# Nanobody substitutions against a Pontibacter DKNYY family protein

The target is a DKNYY family protein from Pontibacter, or possibly one domain of it. The site is a tyrosine-rich surface of β-strands and adjoining loops. All structures are computed, as is every verdict on whether a change helps, harms or preserves binding; nothing is measured.

Target: MKCNSRLSLSLLLLLQCVLFSCQREEDLSPKEELIPLQVGNQWTYQVINYMHSGEALDTSLYRRAVLRDTIIYNSRWYILNDGYIVQNSNEGYVYYNRGGQVALILYQNADYGSIGYTYQYPGYLLYVLTTRINTLAPIENAYYSFMGYTFEIENQYTTPNSPTVSSFQKDYVSPDVGLVRSDLFYGDTGRLMRRYELVNYRLN

Starting nanobody: QVQLQESGGGLVQPGGSLRLSCAASGSGLYLPVMGWYRQPPGKQREWVATIFNNGATNYADSVKGRFAISRDNAKNTVYLQMNDLKPEDTAVYYCNAKFPFGESWGQGTQVTVSS

The predicted pose of the binder on its target:
Amino acid sequence: MKCNSRLSLSLLLLLQCVLFSCQREEDLSPKEELIPLQVGNQWTYQVINYMHSGEALDTSLYRRAVLRDTIIYNSRWYILNDGYIVQNSNEGYVYYNRGGQVALILYQNADYGSIGYTYQYPGYLLYVLTTRINTLAPIENAYYSFMGYTFEIENQYTTPNSPTVSSFQKDYVSPDVGLVRSDLFYGDTGRLMRRYELVNYRLN
Amino acid sequence: QVQLQESGGGLVQPGGSLRLSCAASGSGLYLPVMGWYRQPPGKQREWVATIFNNGATNYADSVKGRFAISRDNAKNTVYLQMNDLKPEDTAVYYCNAKFPFGESWGQGTQVTVSS
């Protein structure tokens, strides 16, 4: 129980307030951390790229690692080797935005409905829609089986001179390991564009 | 991490042409948006052109009809064909790749248009 406040001379009334506050705090406990973030954590993915025709183009390896932590506005964040700055917040797994625009909750740790974000860049507008699709369920790939969640991310790029360009992404995330699989699709055709599949990891 | 390497800059006479290239290297990142920016002497960096992974393009008004952006998705390479070059096109040209909540910049290549 997190009740360390000093008691006043009206001990009965203060005790009731303290007990009530402790109960409220328990109801507001932080949600599950979706991605294990500790300096030195590493993941290796097999990446398959596909042409718009659907033909497999190439296969490569993608490595993600937590390089270090830092403090931004009195909150601990982690810096990944690809330049993303991330944290597990009370609302989910969050991407920091250095440009001063709103940070993105990429993976919601509860059902908050679909959440939309708008980012203005020179020459285009980026709209991102994030959704948590399911409750805890099995996630499998060719190498591993975990319990986790599925998230959908839609990206829309709008320019003044062209039709909106969109893509759609499904991310399979286990709190025990992190991202297990990511499938990216062309928004116009629904064809698979790229697949990330976890093939190795090391958690400290 | 995405690394961007520009090439193709140089000195050219007014009315001439140059083709810039930018090769993206790095493990497996999805690069939905690539583009070119430029920084003229003594001015802020300004947007020039954008290309999406499906081939759609957009241009700053100052370069429409003279510049053409293209990309080879298989090689993660973007090109800027610059025709009918004018002295006001003199700038350091930067390649940019944007992905959700991340971006990378090249080191820049100098383009100088003078007689």
């Amino acid at each position: 129980m997190k009740c360390n406040s000093r008691l006043s001379l009206s001990l009965l009334l203060l005790l009731q307030c303290v007990l009530f506050s402790c109960q409220r705090e328990e109801d507001l406990s932080p949600k599950e951390e979706l991605i294990p973030l500790q300096v030195g954590n590493q993941w290796t993915y097999q990446v398959i790229n596909y042409m718009h025709s659907g033909e497999a183009l190439d296969t490569s390896l993608y490595r993600r690692a937590v390089l270090r932590d830092t403090i931004i506005y009195n909150s601990r964040w982690y810096i990944l080797n690809d330049g993303y700055i991330v944290q597990n917040s009370n609302e989910g797994y969050v991407y920091y935005n250095r440009g001063g625009q709103v940070a993105l909750i990429l993976y919601q740790n509860a059902d908050y409905g679909s959440i939309g974000y708008t980012y203005q860049y020179p020459g285009y507008l980026l709209y991102v829609l994030t959704t948590r699709i399911n409750t805890l369920a099995p996630i499998e790939n060719a190498y591993y089986s975990f319990m986790g969640y599925t998230f959908e991310i839609e990206n829309q790029y709008t320019t003044p001179n062209s039709p909106t360009v969109s893509s759609f992404q499904k991310d399979y995330v286990s709190p025990d390991v992190g991202l297990v699989r990511s499938d990216l699709f062309y928004g116009d055709t629904g064809r698979l564009m790229r697949r990330y599949e976890l093939v190795n990891y090391r958690l400290n | 991490q995405v690394q961007l390497q520009e090439s193709g800059g140089g000195l050219v006479q007014p009315g001439g042409s140059l083709r810039l290239s930018c090769a993206a290297s790095g493990s497996g990142l999805y690069l939905p948006v690539m583009g070119w920016y430029r920084q003229p002497p003594g001015k802020q960096r300004e947007w020039v052109a954008t290309i999406f992974n499906n081939g759609a393009t957009n241009y700053a008004d100052s370069v429409k009809g003279r510049f053409a952006i293209s990309r080879d998705n298989a090689k993660n390479t973007v090109y800027l064909q610059m025709n009918d070059l004018k002295p006001e096109d003199t700038a350091v040209y930067y390649c940019n790749a944007k992905f959700p909540f991340g971006e990378s910049w090249g080191q820049g290549t100098q383009v100088t248009v003078s007689s």

Residues are numbered sequentially along each chain, not by an antibody scheme. Substitutions are always in the binder, and target residues are labelled as such.

## The CDR loops

The first trial makes F101I in CDR3. The starting design has no reliable placement on the target, so F101 has no known partners. The variant ranks worse and is dropped. Its placement is also uncertain, leaving the result unexplained.

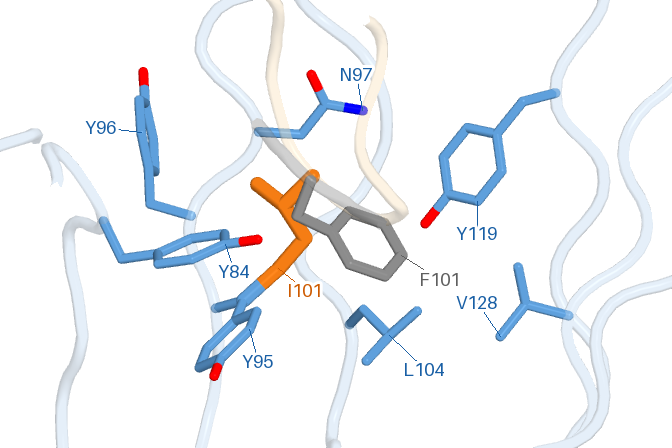
F101I near target Y84, Y95 and L104, with the old side chain gray, the new one orange and target residues blue. The close-ups each come from a single predicted structure, whose polar contacts are dashed; the text counts only contacts that most of the models share.

A56F enlarges a CDR2 alanine whose contacts are likewise unknown. It is predicted to impair binding and is discarded. No dependable pose emerges to suggest why.

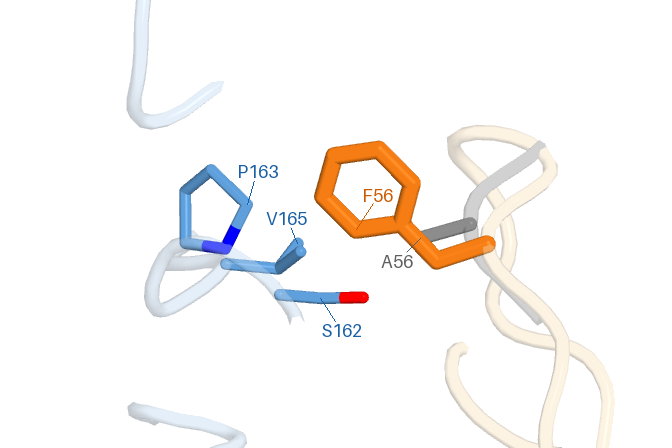
A56F near target S162, P163 and V165.

P100R replaces a CDR3 proline, also without assigned partners, with a flexible, positively charged residue. The ranking is about the same, and proline stays. With both placements uncertain, this says little about the position.

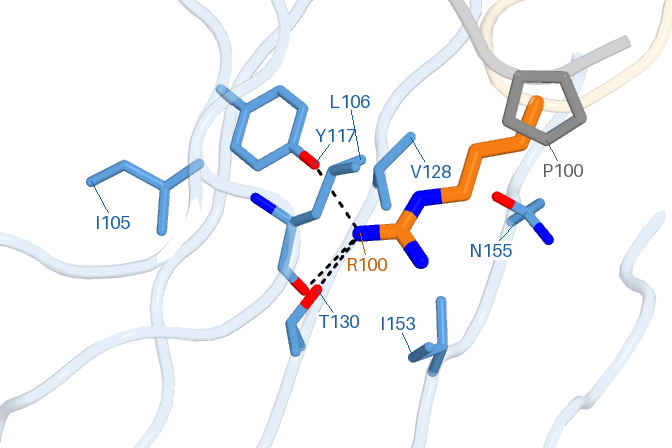
P100R near target L106, Y117 and V128.

S27K introduces a positive charge in CDR1, where the serine has no established contacts. This is expected to reduce affinity and is not kept. The binding mode remains unresolved.

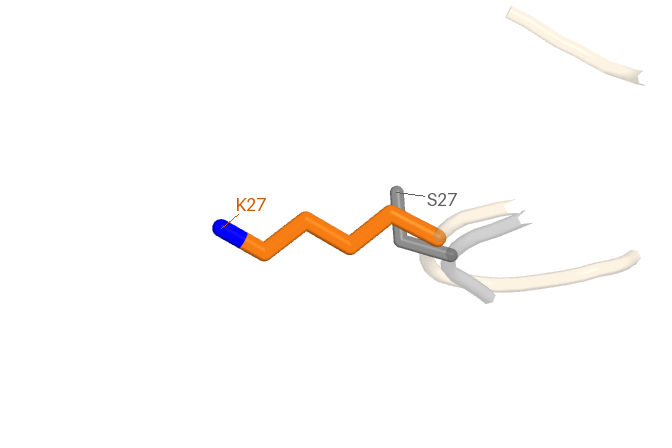
S27K, with the old binder laid onto the new pose and no target residue close enough to draw.

T50A trims a CDR2 threonine in the same unplaced starting design. It ranks better and becomes the best design so far. The nanobody now has a defined pose, although A50 makes no consistent target contact. Removing a branched side chain may let the neighbouring residues settle against the target.

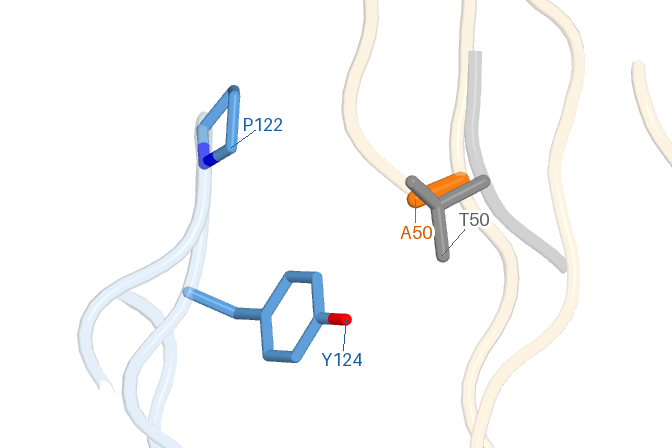
T50A near target P122 and Y124.

## CDR1 and CDR3 on the target's strands

Y30F+P32Y+K98V changes both CDR1 and CDR3. Y30 hydrogen-bonds to target S167 and lies against target L184 and M193. P32 touches target Y157, and K98 rests on target Y121 and Y124. Together the substitutions are predicted to improve binding greatly, and all are carried forward. F30 keeps the same neighbours without the hydrogen bond, Y32 reaches target V128 and N155, and V98 retains target Y121. More nonpolar surface and one less charge plausibly suit this aromatic face, but the trial cannot apportion credit.

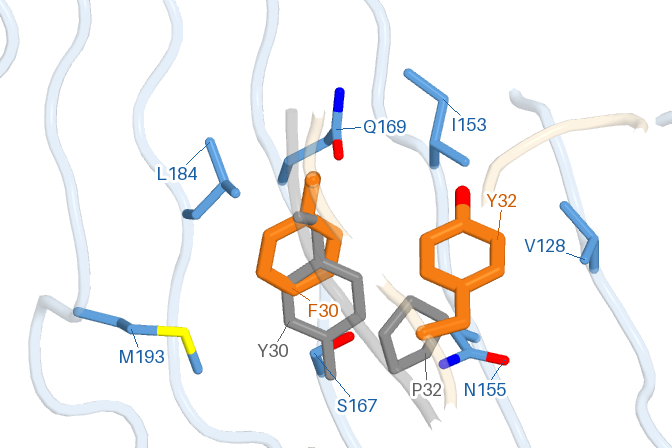
Y30F+P32Y among target V128, N155, S167, L184 and M193.

F101A removes a CDR3 ring that now contacts target Y95, L104, L106 and Y117. It is expected to enhance affinity and is retained. A101 touches target Y95 and N97, with a backbone hydrogen bond to the latter. In CDR1, the S27 and L29 backbones gain bonds to target Y196, and F30 meets target Q169. A small residue may let both loops seat better, which the still bulky isoleucine tried earlier might not allow.

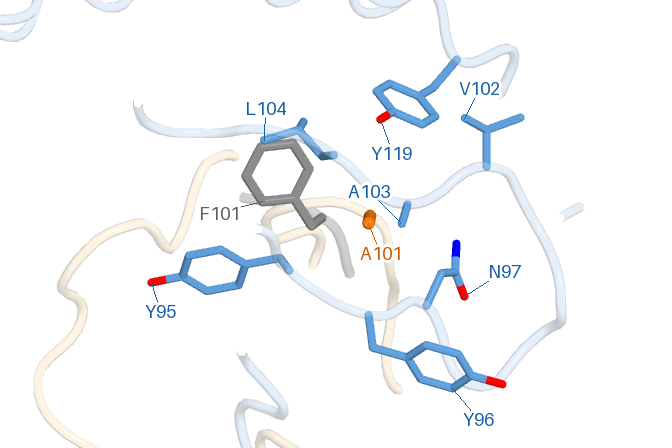
F101A beside target Y95, N97 and L104.

G28N adds a side chain to a CDR1 glycine that only grazes target R194 and Y196. It ranks far worse and is dropped. N28 finds no lasting partner, and the backbone bonds from S27 and L29 to target Y196 disappear. Glycine probably permits the loop shape those bonds require.

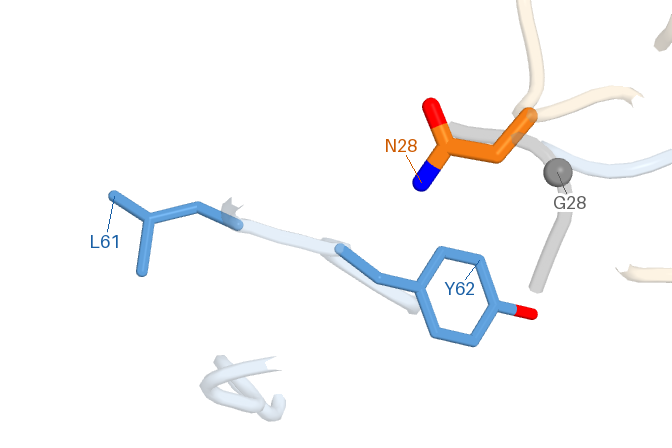
G28N near target L61 and Y62, with the old binder laid onto the new pose.

P100I replaces the CDR3 proline, which now sits against target Y95. Predicted binding is greatly impaired, so proline stays. I100 adds contact with target L104, but the Y32 backbone loses its bond to target Y157, and A101 shifts from target N97 toward Y84 and R98. Proline's rigidity may matter once the loop is docked, something the neutral P100R trial, with its uncertain pose, could not reveal.

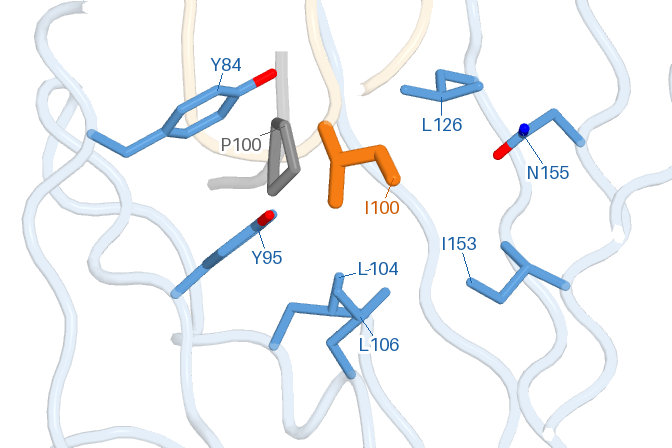
P100I near target Y95, L104 and L106.

Y32N shortens the CDR1 tyrosine that lies against target V128 and N155 and bonds through its backbone to target Y157. A large reduction in affinity is expected, and the variant is discarded. N32 merely brushes target Y157, while the S27 bond to target Y196 is lost. New CDR3 backbone bonds apparently cannot replace the surface covered by the ring.

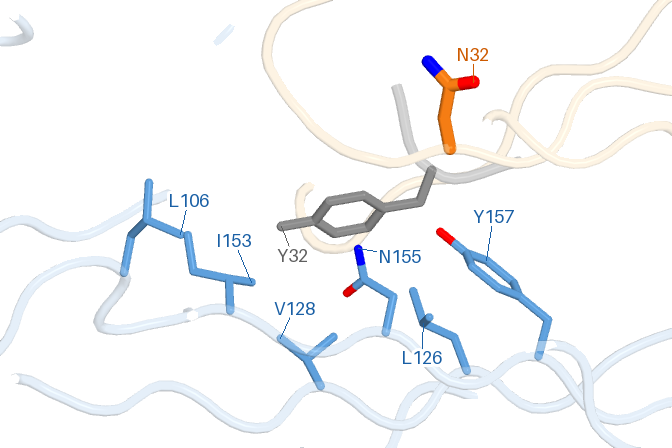
Y32N near target V128, N155 and Y157.

S27E+G28N+L29F rewrites a stretch of CDR1. S27 touches target Y62, G28 skims target R194 and Y196, and L29 leans on target Y196. The S27 backbone bonds to target Y196, and that of L29 to target Y84 and Y196. The combination ranks far worse and is not kept. E27 meets target D82, N28 meets target Y62, and F29 spreads over target Y62, R64, L179 and Y196, but the backbone bonds vanish. G28N alone had a similar effect, so the other substitutions cannot be judged separately.

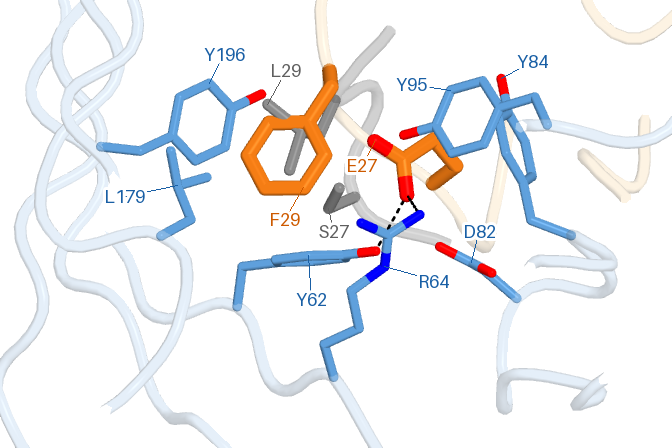
S27E+L29F near target Y62, R64, D82, L179 and Y196.

Y32E puts an acid in place of the ring that covers target V128 and N155. It is predicted to impair binding severely, and tyrosine is kept. E32 hydrogen-bonds to target N155 and Y157, yet contact with target V128 goes, as does the S27 bond to target Y196. As with asparagine, polar bonding seems a poor exchange for aromatic packing here.

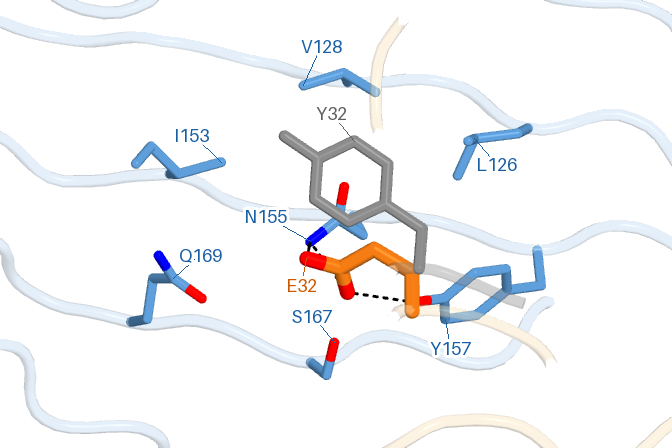
Y32E near target V128, N155 and Y157.

Y32A+F52Y+F99Y alters all three CDRs. Besides the Y32 contacts with target V128, N155 and Y157, F52 touches target Y157 and V165, and F99 touches target Y84. The variant ranks far worse and is set aside. Y52 and Y99 keep their partners, whereas A32 reaches only target Y157. Given the other results at position 32, the missing ring is the likeliest cause, though it is not isolated.

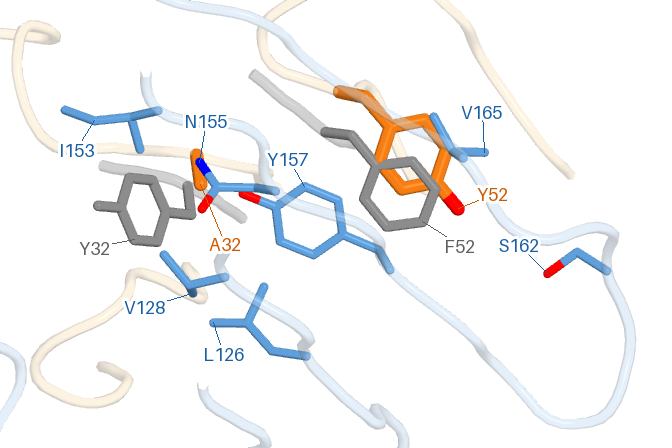
Y32A+F52Y near target V128, N155, Y157 and V165.

G102S changes a CDR3 glycine in faint contact with target N97 and Y121. It is expected to reduce affinity sharply and is dropped. S102 makes only marginal contacts, now including target R98. Other contacts form elsewhere, but the CDR1 backbone bonds to target Y196 are lost. A side chain here may reshape CDR3 and shift the whole nanobody.

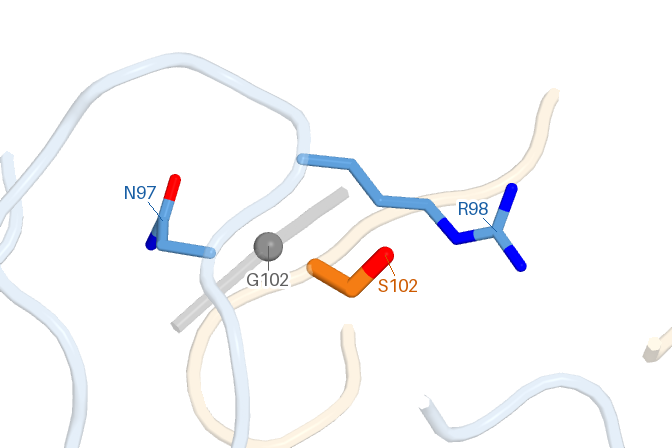
G102S beside target N97 and R98.

## CDR2 and the neighbouring loops

N53D charges a CDR2 asparagine that hydrogen-bonds to target Y157 and S167 and touches target L184. It is predicted to improve binding and joins the best design so far. D53 keeps those bonds and adds one to target N155. Nearby, F52 gains contact with target Y124 and T159, and N58 trades a bond to target T159 for one to the backbone of target G123. The carboxylate probably suits this cluster of hydrogen-bond donors while preserving the side chain's size.

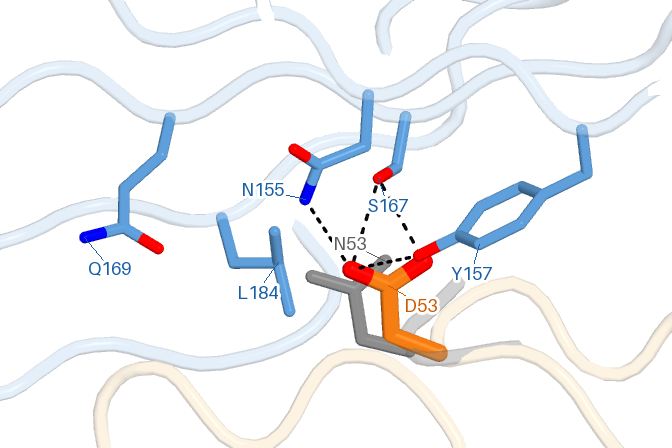
N53D among target N155, Y157 and S167.

L29R+N58Y+G102N places one substitution in each CDR. L29 rests on target Y196 and bonds through its backbone to target Y84 and Y196. N58 bonds to target G123 and touches target T159, while G102 grazes target Y121. The combination ranks far worse and is discarded. R29 forms a salt bridge with target D171 but approaches the like-charged target R64. Y58 lies on target T159 and P160 without the bond to G123, and N102 bonds to the backbone of target Y96. S27 loses its backbone bonds to target R194 and Y196. Losing glycine 102 may contribute, as in G102S, but the causes cannot be separated.

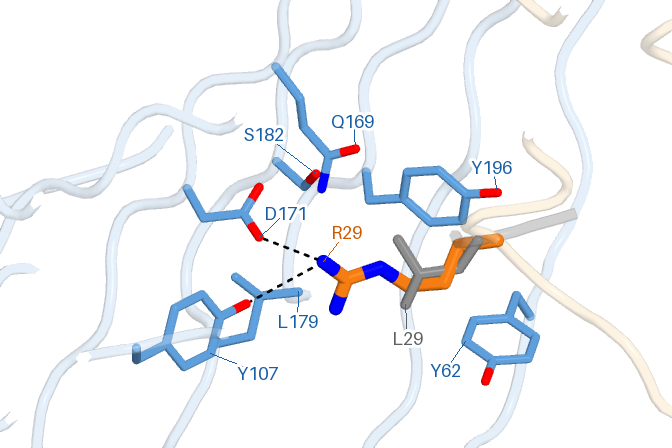
L29R near target Y62, D171, L179 and Y196.

## The assembled interface

The best design overall carries Y30F+P32Y+T50A+N53D+K98V+F101A. It ranks far better than the start and has a confidently predicted interface.

Final nanobody: QVQLQESGGGLVQPGGSLRLSCAASGSGLFLYVMGWYRQPPGKQREWVAAIFDNGATNYADSVKGRFAISRDNAKNTVYLQMNDLKPEDTAVYYCNAVFPAGESWGQGTQVTVSS

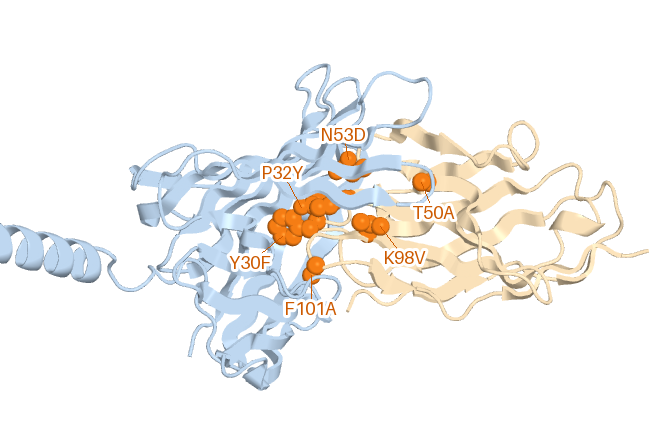
The final complex, with the target pale blue, the binder pale orange and side chains that differ from the start as orange spheres.

## What this target wants

The predictions favor aromatic and nonpolar side chains across the strands. Binder Y32, over target V128 and N155, has the strongest support. F30 contacts target Y95, L106 and Q169, F52 contacts target Y124, Y157 and T159, and V98 and F99 meet target Y121 and Y84, respectively. In the framework, Y37 and W47 rest against target P122.

The favored polar contacts are aspartate at binder position 53, facing target N155, Y157 and S167, and backbone bonds from binder S27 and L29 to target Y196. Alanine is preferred at binder positions 50 and 101, proline at 100, and glycine at 28 and 102.

The predictions argue against small or polar replacements for Y32, bulk at 101, and side chains at either glycine. Added contacts, even a salt bridge, repeatedly fail to compensate in designs that lose CDR1 backbone bonds.